User: The target is a DNA-binding XRE family transcriptional regulator from Nonomuraea soli, and the binder is a 76-residue minibinder.

Target sequence: MRTTTAPPARRPMVRLRTSQWDRIKRAHGYTTDEACAQKLQVARTTITRIKSGDVEPSQKFIAALLWHFQGARFEDLFEVVVSSNAAEPTR

Starting binder: SPEPSLRLQRRMFAMFVREARREGASLDEVNELISADPEAFWAGLEEAARIYEREGEEAARRAVRRLMRRLRRALQ

Co-folded model of the target and the binder:
């Protein structure tokens, strides 16, 4: 996975799979995003923005999620999107 | 193809987090291991992904554990 500051040669984007997020919450006994935010030590608005696609999940968010939810696999919760323009300079 | 390799690197990332937890690292320590030398971390995960393709999951898990332990020693 790339860091937020100096990723390697490509810039794939990571998006949260929202339906899988809702499923994994229930599997771990959480009914609200607020409860998950408290466990993950992030603001609830961060989760809201990640779910809407406004903010890409940070490396820290992904690590916290995988650390706390041992049954969750990365590929089940996130998708890696590589656009036809993934090599553009800003990304 | 780049997409399968990137997916394997993401699987190795998850494996790294899980193996570190299994060996007693806190989440804060996991974050420190990753951020202290990001190039070494990502290069190590890329190597683990190549090992996965050639030798399978068990070999890759050993490579991930070696990476984790190397990074922990570097923080000493």
């Amino acid at each position: 996975m790339r860091t937020t500051t100096a990723p390697p040669a490509r810039r794939p984007m990571v998006r949260l799979r929202t339906s899988q997020w809702d499923r994994i919450k229930r599997a771990h006994g959480y009914t609200t995003d607020e409860a998950c935010a408290q466990k993950l030590q992030v603001a609830r608005t961060t989760i809201t923005r990640i779910k809407s696609g406004d903010v890409e999940p940070s490396q820290k968010f992904i690590a916290a999620l995988l650390w706390h939810f041992q049954g969750a696999r990365f590929e089940d919760l996130f998708e890696v999107v590589v656009s036809s323009n993934a090599a553009e300079p800003t990304r | 193809s780049p997409e399968p390799s990137l997916r394997l690197q993401r699987r190795m990332f998850a494996m790294f987090v899980r193996e570190a937890r299994r060996e007693g690292a806190s989440l804060d320590e996991v974050n420190e291991l990753i951020s202290a030398d990001p190039e070494a971390f990502w290069a190590g995960l890329e190597e683990a992904a190549r090992i996965y393709e050639r030798e399978g999951e068990e070999a890759a898990r050993r490579a991930v554990r070696r990476l984790m332990r190397r990074l922990r020693r570097a923080l000493q």

Where do they meet?

Expert: The site centers on a target helix bearing Q59, I62, A63, A64, L66 and W67, followed by a loop. The binder's first helix lays F13, A14 and V17 against this largely nonpolar surface and reaches the target backbone with R18 and R21, while its second helix adds L27 and I34. Every structure and outcome here is computed, not measured.

User: How does A14->M + V17->W + W42->Y fare?

Expert: Binder A14 rests against target L66, and V17 against A63, L66 and W67. W42, in the third helix, grazes target Q59. The variant ranks far lower than the start, which remains the working design. It has no reliable predicted placement. Larger side chains may crowd the target helix, though no single substitution can be blamed.

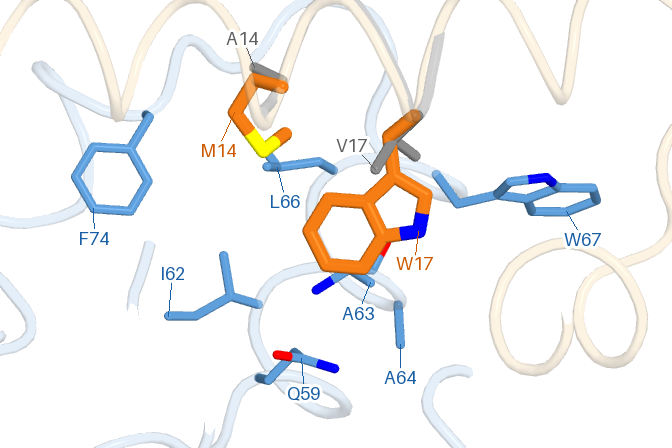
V17->W and A14->M overlaid on the earlier pose near target A63, L66 and W67, with old side chains gray, new ones orange and target residues blue. Here and below, any dashes link polar atoms that lie close in one sampled model; some don't hold up in repeat predictions, and the text doesn't count them.

User: What about S26->M + L27->R + V30->R?

Expert: Binder L27 lies against target A63, A64 and W67, while loop residue S26 and second-helix V30 only brush W67. This trial underperforms badly in silico, and its placement is uncertain. Putting charged arginines against a nonpolar patch is a plausible cause.

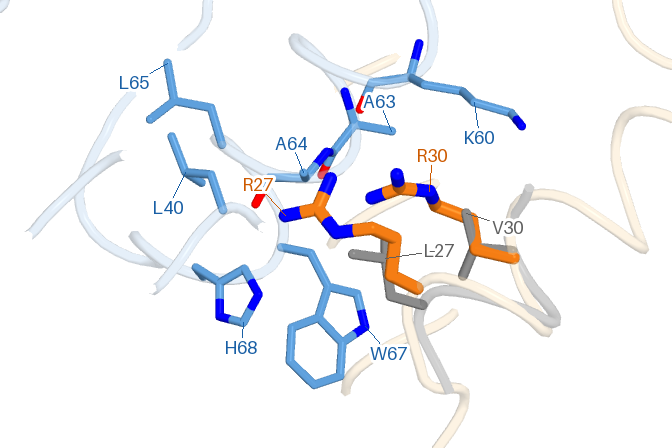
L27->R and V30->R overlaid on the earlier pose near target A63, A64, W67 and H68.

User: And E3->L?

Expert: E3, in the binder's opening loop, has only a glancing contact with target V82. The ranking is essentially unchanged, so the substitution is not kept. Leucine skims V82 just as lightly, suggesting that this peripheral position matters little. Elsewhere, binder I34 loses contact with target Q59.

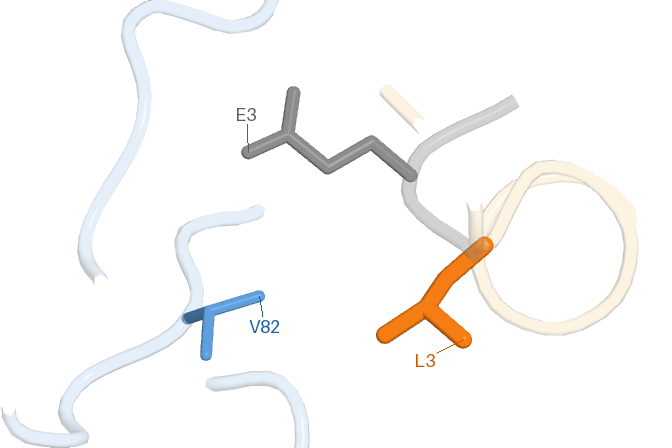
E3->L beside target V82.

User: What happens with A14->N + R18->H + L27->V?

Expert: Binder A14 and R18 both touch target L66, and R18 hydrogen-bonds to the backbone of L66, F69 and A72. Binder L27 covers A63, A64 and W67. The combination ranks far lower, with no dependable arrangement on the target. A polar group beside L66 and shorter reach at the other positions could each contribute.

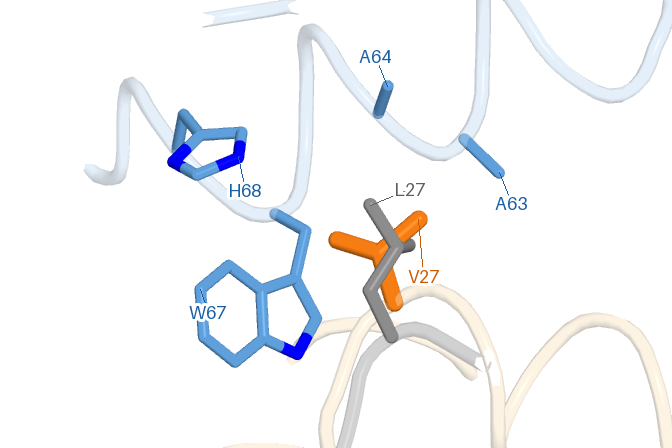
L27->V overlaid on the earlier pose near target A63, A64, W67 and H68.

User: What does A14->L do alone?

Expert: It replaces the small methyl group that meets target L66. The design underperforms by a wide margin in silico and cannot be placed with confidence. Since leucine is also nonpolar, size is the likely problem: there seems to be little room where these helices meet.

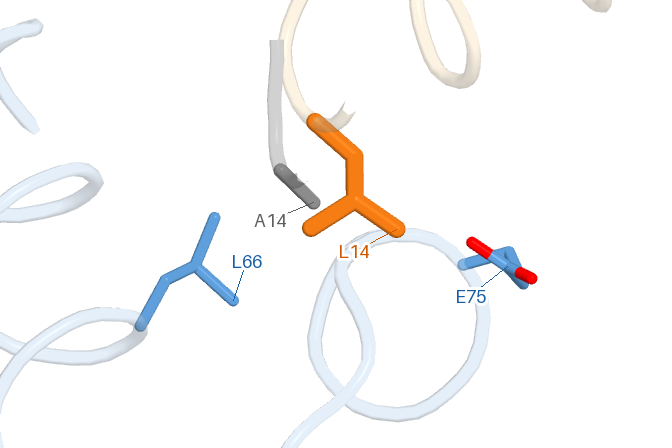
A14->L with target L66 and E75.

User: How about E3->I + R10->Q?

Expert: Binder E3 grazes target V82, and first-helix R10 leans on F74 and V80. The pair ranks about level with the working design and is not adopted. I3 has no lasting contact, Q10 still meets F74 and V80, and binder I34 leaves Q59. Position 10 apparently can serve this nonpolar patch without a positive charge.

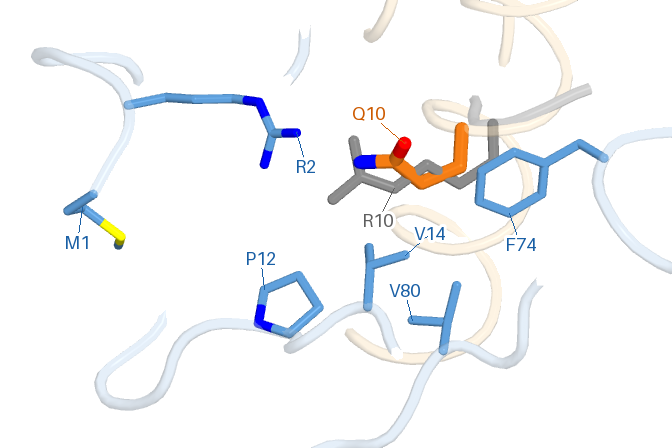
R10->Q near target P12, V14, F74 and V80.

User: And F13->D + A14->L?

Expert: The ring of binder F13 nestles among target Q59, I62, A63 and L66, with A14 alongside at L66. This variant ranks far lower, and its contacts cannot be trusted. Burying aspartate in place of a ring is probably costly, but A14->L causes a large drop alone, so this trial cannot show the aspartate's share.

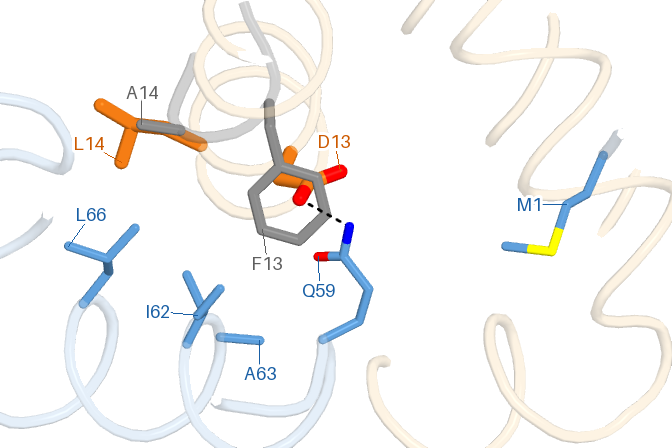
F13->D and A14->L with target Q59, I62, A63 and L66.

User: What comes of R7->E + N31->L?

Expert: Binder R7, in the first helix, has no stable partner on the target, and N31, in the second, just brushes K60 and A63. The pair outperforms the start in silico and becomes the working design. E7 now lies against target V80 and L31 against K60, while binder I34 loses Q59. Both new contacts may use the hydrocarbon parts of the side chains, including lysine's long stem, but neither substitution is isolated.

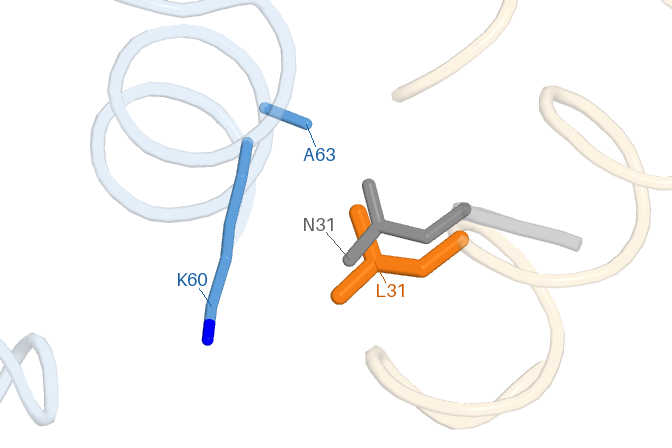
N31->L beside target K60 and A63.

User: What about L45->I?

Expert: L45 sits in the binder's third helix and makes no sustained contact with the target. The variant ranks higher and is carried forward. I45 also stays off the target, but binder L6 gains a contact with V80. Isoleucine's different branching may adjust how the binder's helices fit together, though the contacts give no direct explanation.

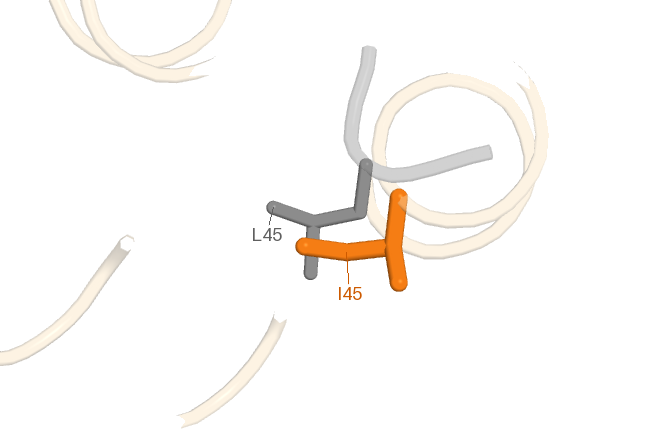
L45->I, with no target residue near enough to draw.

User: How does F13->E + R18->M + L27->I compare?

Expert: In the working design, F13 touches target Q59, I62, A63 and L66. R18 bonds to the backbone of L66, F69 and A72 and rests on L66 and Q70, while L27 meets A64, W67 and H68. The trial ranks far lower, and no clear binding position emerges. Glutamate puts charge on a nonpolar surface and methionine cannot donate arginine's hydrogen bonds, either of which might contribute.

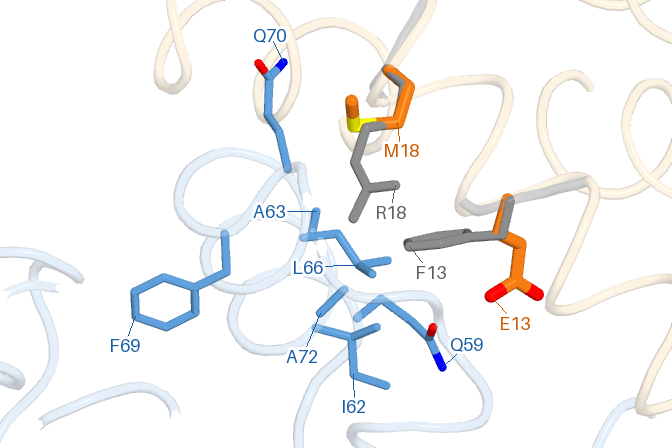
F13->E and R18->M overlaid on the earlier pose near target I62, L66, F69 and A72.

User: And R10->L + R21->H + L31->N?

Expert: Binder R10 currently hydrogen-bonds to target Q59 and touches F74. R21 bonds to the W67 backbone and lies along W67 and Q70, and L31 meets K60. Together the substitutions outperform the working design in silico, and all are kept.

L10 retains F74, H21 retains W67 and Q70 without the backbone bond, and the restored N31 holds K60, so that contact does not require leucine. Binder R18 and W42 gain hydrogen bonds to target Q70 and Q59 respectively, and L27 regains A63, while F13, A14 and V17 lose L66. Leucine may suit F74, and histidine's ring W67, but the credit belongs to the whole set.

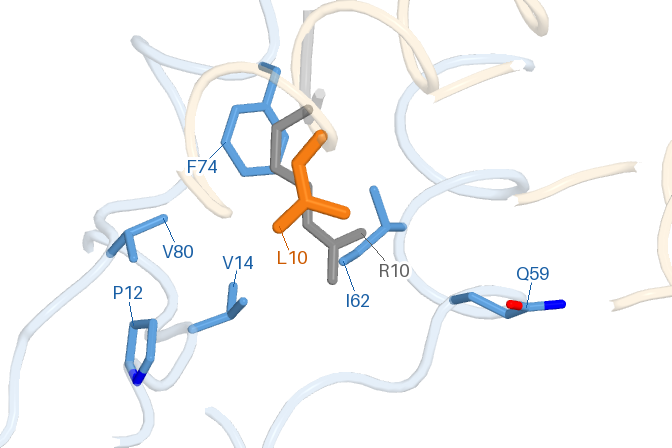
R10->L near target Q59, I62, F74 and V80.

User: What does L10->F + V17->A + H21->V give?

Expert: Binder L10 contacts target F74, V17 contacts A63 and W67, and H21 contacts W67 and Q70. The result underperforms heavily in silico, with no well-defined complex. Smaller side chains at 17 and 21 may leave W67 poorly covered, and phenylalanine may be too bulky at 10.

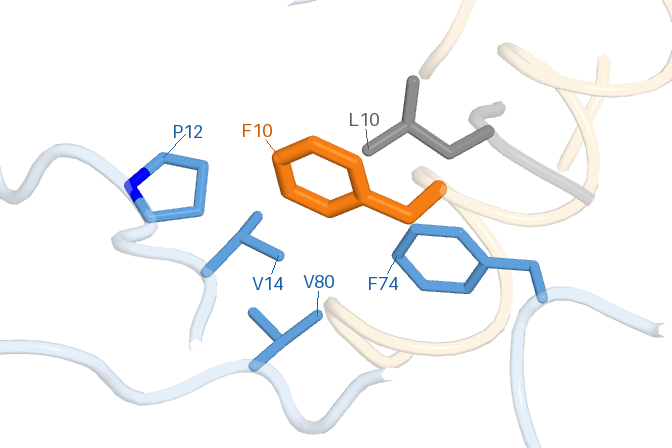
L10->F near target P12, V14, F74 and V80.

User: What about A40->G?

Expert: A40, in the binder's third helix, has no persistent target contact. The ranking holds about steady, and alanine stays. Glycine makes no lasting contact either, and its tendency to loosen helices seems to matter little here.

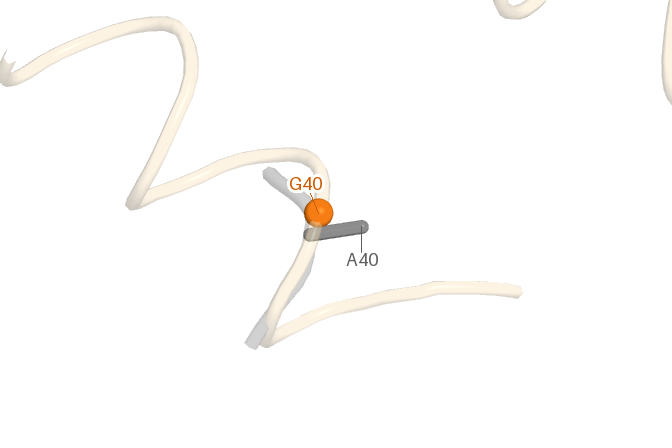
A40->G, with no target residue within drawing range.

User: How does F13->V + R18->P turn out?

Expert: Binder F13 sits against target Q59, I62 and A63. R18 hydrogen-bonds to the backbone of L66, F69, Q70 and A72, and to the Q70 side chain. The pair ranks far lower and lacks a credible placement. Valine probably fills less of the ring's space, and proline may distort the binder's first helix.

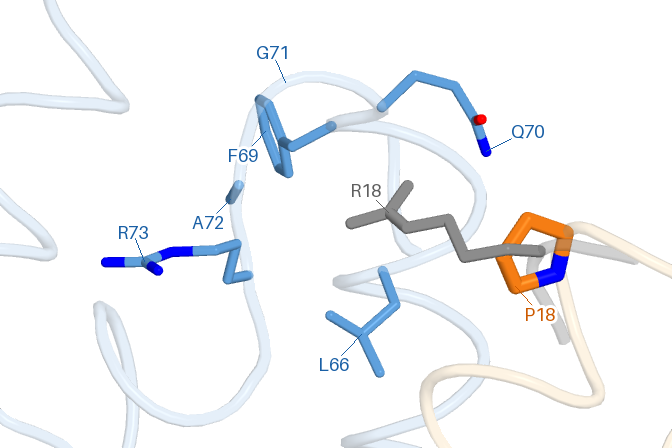
R18->P overlaid on the earlier pose near target L66, F69, Q70 and A72.

User: And R18->E + A20->I?

Expert: Binder R18 holds that same hydrogen-bond network, while A20, also in the first helix, only skims target W67. The variant ranks about the same, leaving the working design unchanged. E18 has no steady partner, and I20 settles against W67. Either the new nonpolar contact offsets the lost bonds, or those bonds matter less than their appearance suggests.

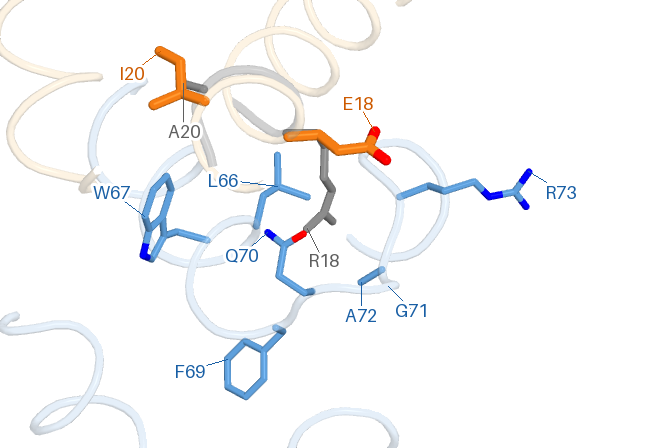
R18->E and A20->I with target L66, W67, F69, Q70 and A72.

User: What happens with E7->R + F13->I?

Expert: Binder E7 touches target V80, and F13 touches Q59, I62 and A63. This trial sharply underperforms in silico, and its position on the target is unresolved. Isoleucine may be a poor match for a space occupied by a flat ring. The starting design is modelled on the site with R7, which casts more suspicion on F13->I without isolating it.

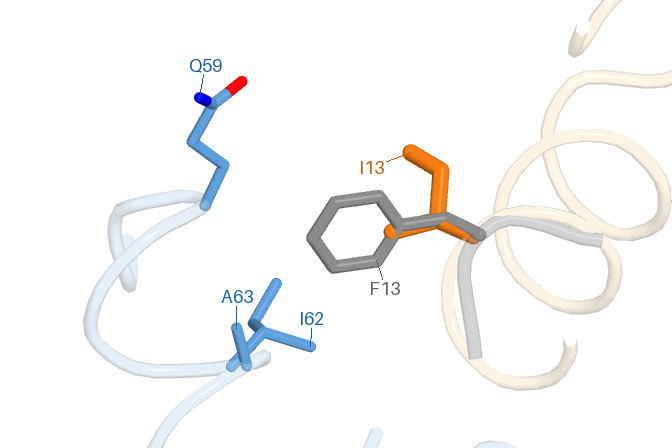
F13->I overlaid on the earlier pose near target Q59, I62 and A63.

User: Which design is best overall?

Expert: The working design, carrying R7->E + R10->L + R21->H + L45->I, ranks far higher than the start and has a confidently predicted interface.

Final sequence: SPEPSLELQLRMFAMFVREAHREGASLDEVNELISADPEAFWAGIEEAARIYEREGEEAARRAVRRLMRRLRRALQ

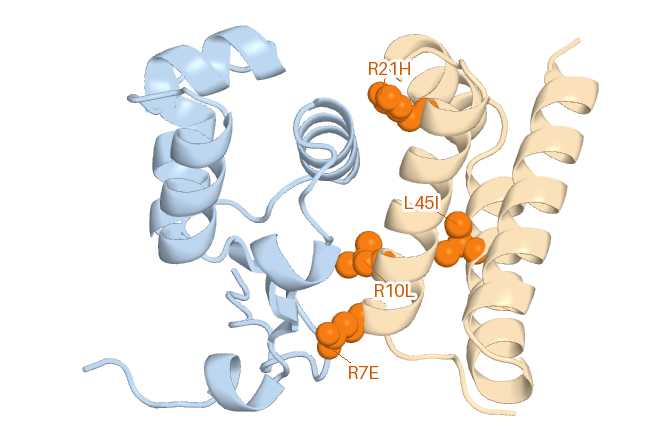
The whole final complex, with the target pale blue, the binder pale orange and side chains that differ from the start as orange spheres.

User: What does this target want from a binder?

Expert: The predictions favor closely fitted, mostly nonpolar cover for the target helix: aromatic F13 against Q59, I62 and A63, a small residue at 14, and V17, L27 and V30 around W67, with H21 bridging W67 and Q70. Nearby, they favor binder L10 against target F74, L6 against P12 and V80, and E7 against V80. Polar contacts are not the whole story at the polar residues: binder W42 hydrogen-bonds to target Q59, but N31 simply rests against K60. R18 bonds to the target's loop backbone, yet can be replaced with little change when I20 is added. Away from the interface, isoleucine is preferred to leucine at 45.

The clearest substitution to avoid is leucine at 14. On the less direct evidence of combined substitutions, the predictions also disfavor removing the ring at 13, greatly enlarging or shrinking V17, placing arginines at 27 and 30, and putting proline at 18 in the first helix.